Nanobody variants against AF_1724

The target was the uncharacterized protein AF_1724 from Archaeoglobus fulgidus.

Target sequence: MEEKFRNCILGLAVGDALGMPVEGLSIENIRQLYGEVRDFLPSPYGDLNAGEWTDDTEQMVVLAESILETVYFDPENFAERLKRWFLETNSRRIGPSSTKAISNLMRGVHWTRAGVFSDTCGAAMRVAPIGLVYHFSLNLVERYAEISARVTHTGTAAIGGAVAVAVAIACNVLDFSDEEMLEEVLRRVEAYDNLLAEKIRYANEISDRDVEYAVEKLGNSISSLDVVPMAFYSYFAGKDFEESLIKAVNAGGDADSIAAICGAIKGAKGFAIPERWLEGLKDREFLEELATKLYELHMRIVKLT

Starting nanobody, numbered sequentially along its chain: QVQLQESGGGLVQAGGSLRLSCAASGFISDYSAMGWYRQAPGKEREFVAAISSGGDTYYADSVKGRFTISRDNAKNTVYLQMNSLKPEDTAVYYCAAMYLEGKTNTNYWGQGTQVTVSS

All structures and binding outcomes here were predicted by computation, not measured.

1. The first round made two mutations in the binder's CDR3: tyrosine in place of Lys103, which grazed target Pro96, and glutamate in place of Asn107, which had no stable contact. The pair came out ahead in the prediction and became the working design. Tyr103 lay against target Pro96, Lys100 and Val116, while Glu107 had no consistent partner. The ring probably helped by covering nonpolar surface, though neither mutation was tested alone.

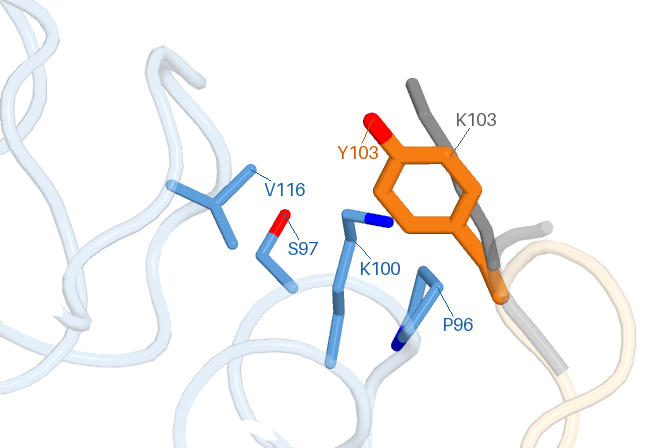
Tyrosine (orange) in place of binder Lys103 (gray), with target Pro96, Ser97, Lys100 and Val116 (blue). Only one of the repeated predictions is pictured each time, with dashes for its possible hydrogen bonds; a bond that most other predictions lack is treated as absent in the text.

2. Next came serine in place of Asp56, a CDR2 residue that formed a salt bridge with target Lys83 near the like-charged target Glu80. In the prediction this variant fell far behind, and it was dropped. It could not be placed reliably on the target, suggesting that the salt bridge outweighed any nearby repulsion.

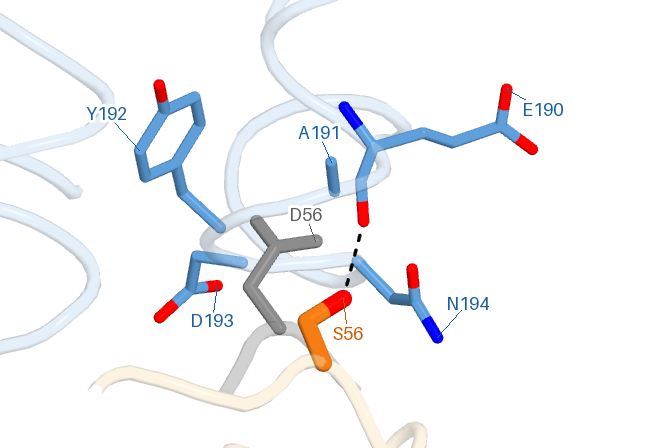
Serine in place of Asp56, with the old binder overlaid on the new pose near target Glu190 to Asn194.

3. This round put threonine in place of both Ser52 in CDR2 and Leu100 in CDR3. Ser52 had touched target Met106 and hydrogen-bonded to its backbone, while Leu100 had rested on target Lys100 and Ser103. The prediction put the pair ahead, and both were kept. Thr52 preserved the serine's contacts; Thr100 touched target Ser103 and bonded through its backbone to target Arg107. Binder Tyr103 also reached target Ser97, while binder Ser32 lost its hydrogen bond to target Ser103. Threonine's branched side chain may have steadied either loop.

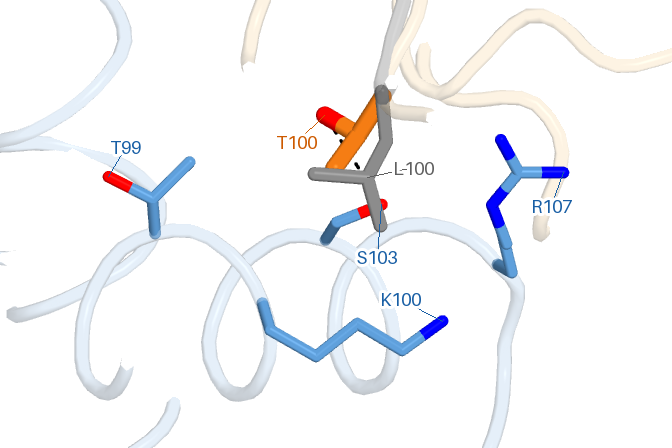
Threonine in place of Leu100, with target Thr99, Lys100, Ser103 and Arg107.

4. Tyrosine was tried in place of Met98, a CDR3 residue lying against target Phe86 and Leu87. It came out level in the prediction and was not kept. The ring met the same two residues, apparently adding little. Elsewhere, binder Asn105 shifted from target Phe86 to Thr99, and salt bridges to target Arg84 and Arg92 disappeared.

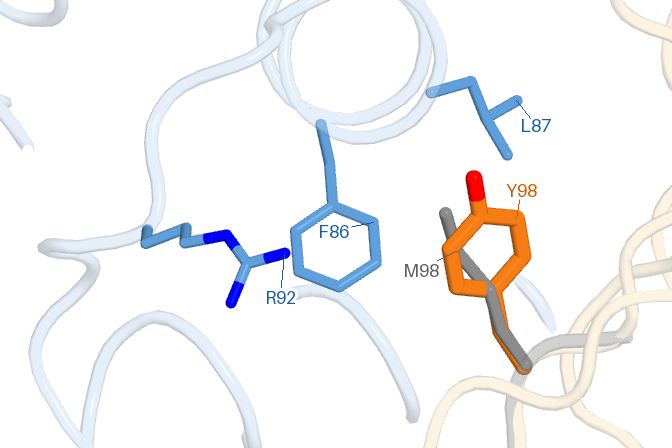
Tyrosine in place of Met98, with target Phe86, Leu87 and Arg92.

5. Methionine went in place of binder Thr100, which contacted target Ser103 and Arg107. The predicted result was about even, so threonine stayed. Methionine spread across target Thr99, Lys100 and Ser103 but lacked the backbone hydrogen bond to Arg107, possibly an equal trade.

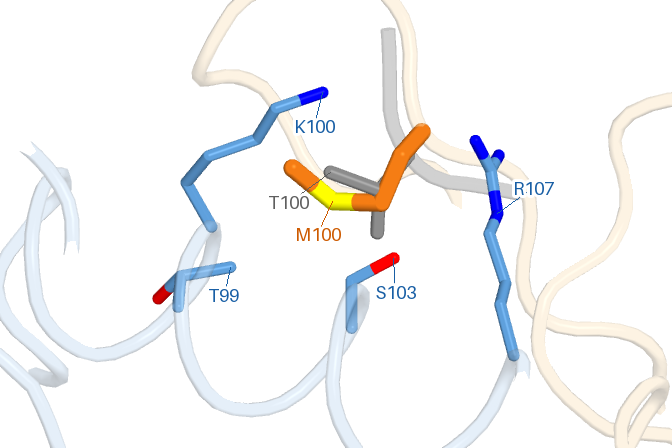
Methionine in place of Thr100, with target Thr99, Lys100, Ser103 and Arg107.

6. CDR1 received phenylalanine in place of Ser32, which sat against target Ser103 and Met106, and isoleucine in place of Ala33, which brushed target Leu87 and Met106. Neither ahead nor behind in the prediction, the pair was set aside. Phe32 added target Phe86 and Arg107 to its contacts, and Ile33 nestled against target Phe86, Leu87 and Met106. Losses elsewhere, including binder Asp30's backbone bond to target Arg107, may have offset the gains.

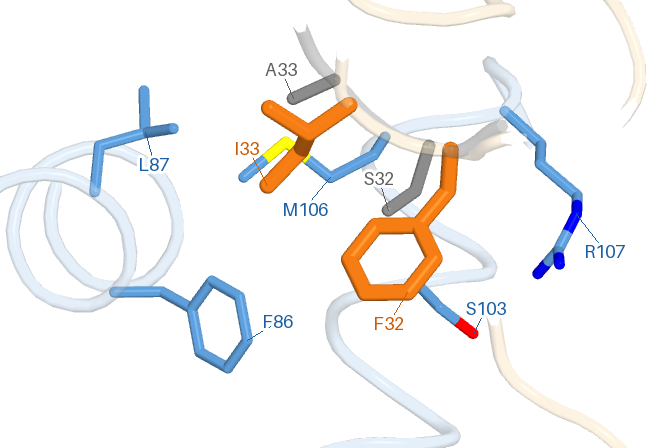
Phenylalanine and isoleucine in place of Ser32 and Ala33, with target Phe86, Leu87, Ser103, Met106 and Arg107.

7. The same loop took serine in place of Tyr31, which scarcely reached target Arg107, and aspartate in place of Ser32, which lay on target Ser103 and Met106. This variant came out ahead in the prediction and became the working design. Ser31 remained peripheral, while Asp32 kept the packing, hydrogen-bonded to target Ser103 and formed a salt bridge with target Arg107. That charge pairing plausibly outweighed the loss of binder Thr100's bond to the same arginine, although the mutations were not separated.

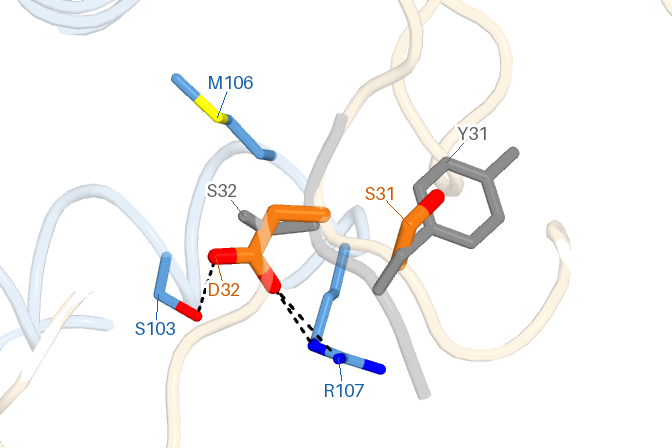
Serine and aspartate in place of Tyr31 and Ser32, with target Ser103, Met106 and Arg107.

8. Isoleucine was put in place of Ser53, a CDR2 residue that skimmed target Met106 and Arg107. The prediction hardly moved, and serine was retained. Ile53 leaned on target Arg107, which also gained a salt bridge from binder Asp30, but binder Met98 lost contact with target Leu87. These changes may have cancelled out.

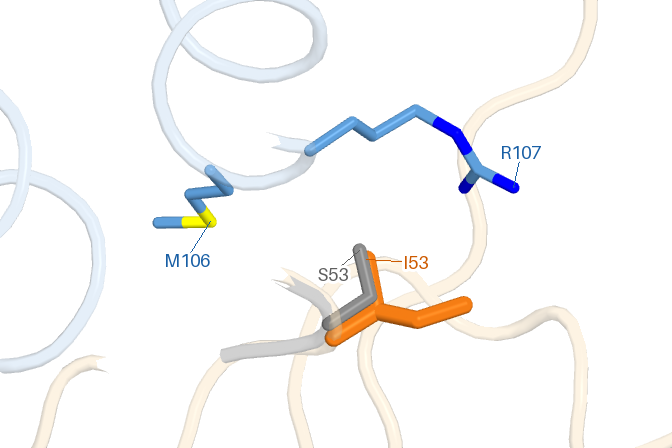
Isoleucine in place of Ser53, with target Met106 and Arg107.

9. In CDR3, phenylalanine went in place of Asn105, which rested on target Phe86. It finished level in the prediction and was not adopted. The ring touched both Phe86 and Thr99 of the target, but that gain was perhaps balanced by shifts elsewhere, including lost contacts with target Lys83 and Arg84.

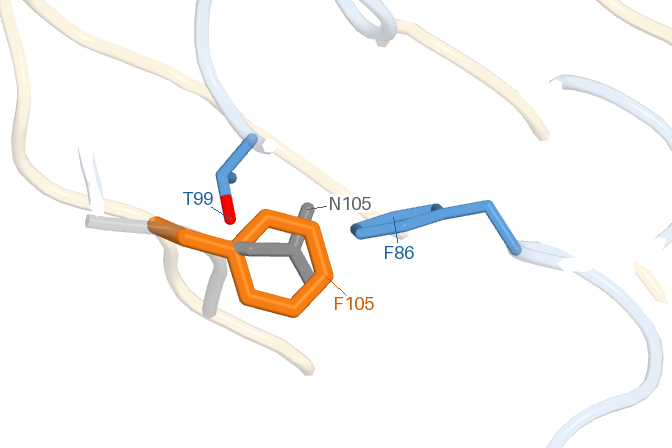
Phenylalanine in place of Asn105, with target Phe86 and Thr99.

10. Tyrosine was then tried in place of the same Asn105, still beside target Phe86. It came out slightly ahead in the prediction and joined the working design. Like phenylalanine, it covered target Phe86 and Thr99, but it left the other contacts intact. That may explain the small margin, since its hydroxyl showed no hydrogen bond to the target.

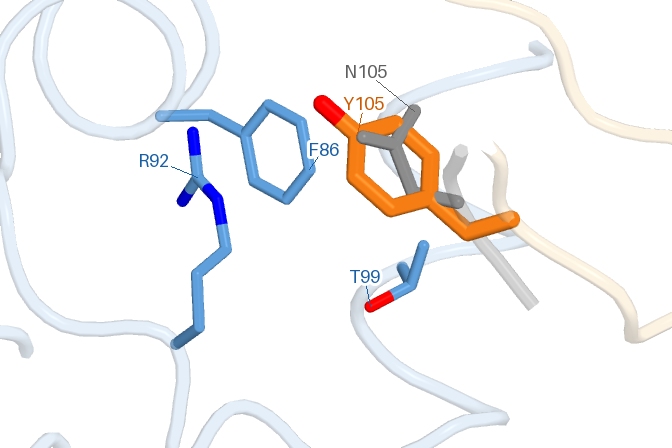
Tyrosine in place of Asn105, with target Phe86, Arg92 and Thr99.

11. This round placed methionine in place of binder Tyr103, which covered target Pro96, Lys100 and Val116. The two designs roughly tied in the prediction, and tyrosine stayed. Methionine kept the first two contacts, while the binder gained others at target Asn90 and Arg92. An aromatic ring therefore seemed dispensable here.

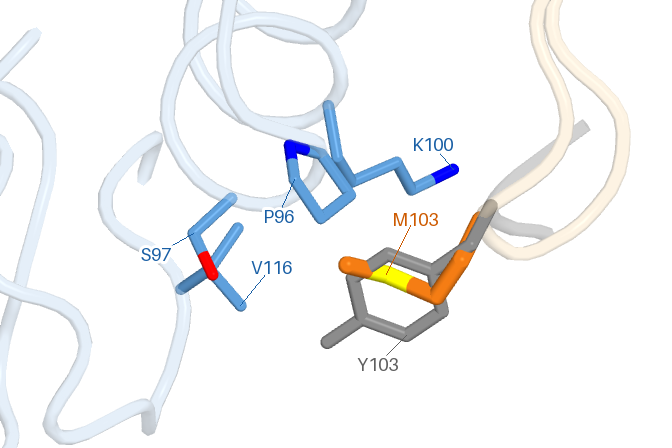
Methionine in place of Tyr103, with target Pro96, Ser97, Lys100 and Val116.

12. Lysine went in place of Tyr58, a CDR2 residue that lay across target Glu80, Lys83, Arg84 and Leu87 and hydrogen-bonded to the first two. The variant came out far behind in the prediction and was discarded. No dependable binding arrangement emerged. Lysine probably sacrificed the ring's broad packing while bringing positive charge close to two basic target residues.

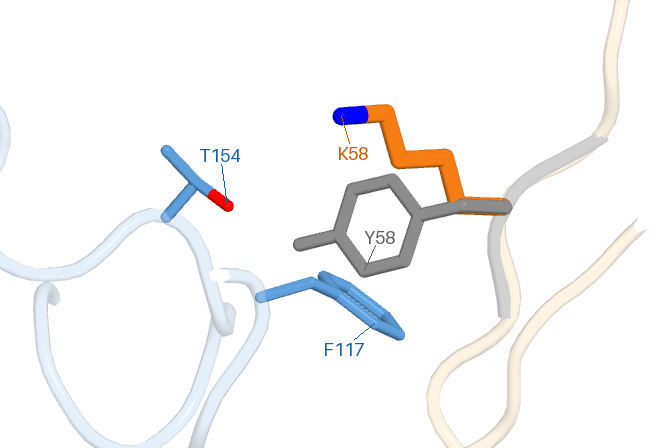
Lysine in place of Tyr58, with the old binder overlaid on the new pose near target Phe117 and Thr154.

13. Two glycines changed together: tyrosine in place of Gly54 in CDR2, which shared a backbone-to-backbone hydrogen bond with target Met106, and glutamine in place of Gly102 in CDR3, which grazed target Lys100. The prediction put the pair behind, so both glycines remained. Tyr54 touched target Arg107 and Gly108 but lacked the backbone bond, and Gln102 stayed marginal. The lost bond is a likely cause, though either loop may have needed glycine's flexibility.

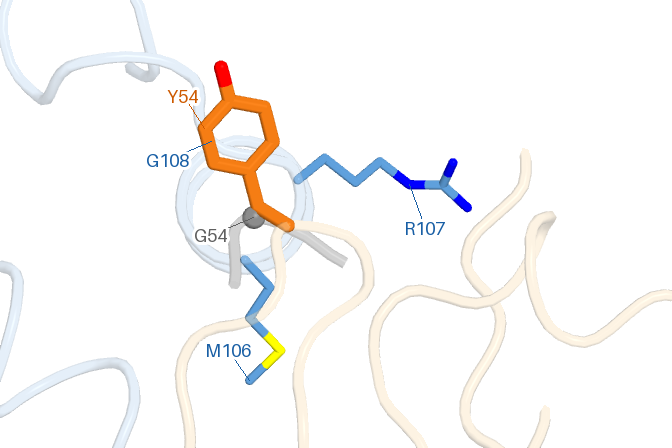
Tyrosine in place of Gly54, with target Met106, Arg107 and Gly108.

14. Asparagine was tested in place of binder Thr52, which touched target Met106 and hydrogen-bonded to its backbone. It landed far behind in the prediction and was rejected. The nanobody adopted a different pose, with Asn52 hydrogen-bonded to target Asp193. Serine and threonine had both supported the original arrangement, suggesting that this position suited a short hydroxyl side chain.

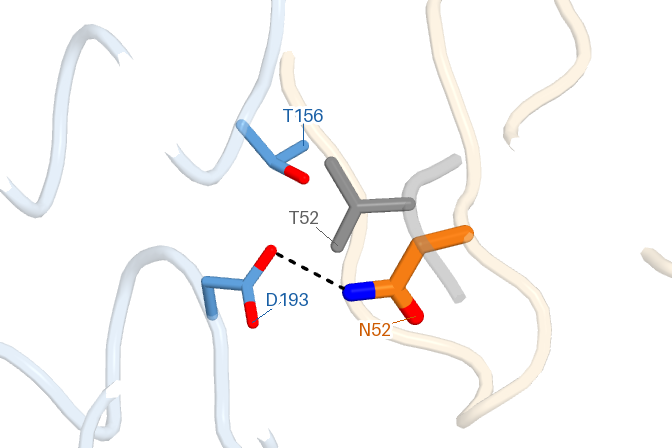
Asparagine in place of Thr52, with the old binder overlaid on the new pose near target Thr156 and Asp193.

The best design overall was the working design from round 10, carrying Ser31, Asp32, Thr52, Thr100, Tyr103, Tyr105 and Glu107. It came out far ahead of the start in the prediction, with a confidently modelled interface.

Final sequence: QVQLQESGGGLVQAGGSLRLSCAASGFISDSDAMGWYRQAPGKEREFVAAITSGGDTYYADSVKGRFTISRDNAKNTVYLQMNSLKPEDTAVYYCAAMYTEGYTYTEYWGQGTQVTVSS

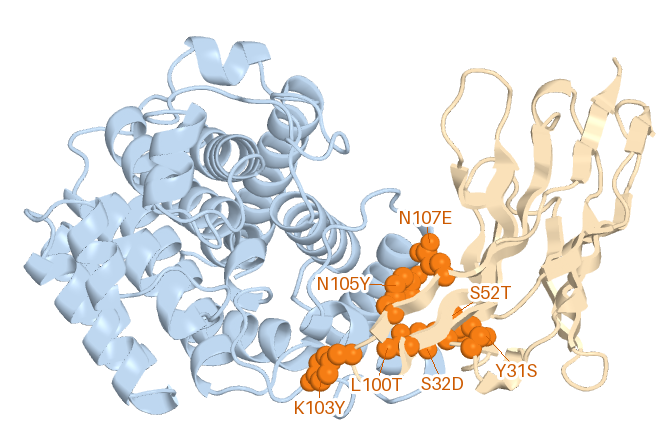
The final complex, with the target pale blue, the binder pale orange and side chains that differ from the start as orange spheres.

Against this target, the predictions favored a binder anchored by CDR2: a short hydroxyl side chain at 52 and probably glycine at 54 for the backbone of target Met106, aspartate at 56 for target Lys83, and tyrosine at 58. Binder Tyr37, Phe47, Ala50 and Met98 surrounded target Leu87.

They also favored designs with aspartate at 32 facing target Arg107 and tyrosine or methionine at 103 over target Pro96, although both gains arose in paired mutations. Tyrosine at 105 added a slight edge, and binder Glu107 ultimately paired with target Arg92. The changes to avoid, by these predictions, were serine at 56, lysine at 58, asparagine at 52, and tyrosine at 54 combined with glutamine at 102. Extra bulk at binder positions 32, 33, 53, 98 and 100 brought no predicted advantage.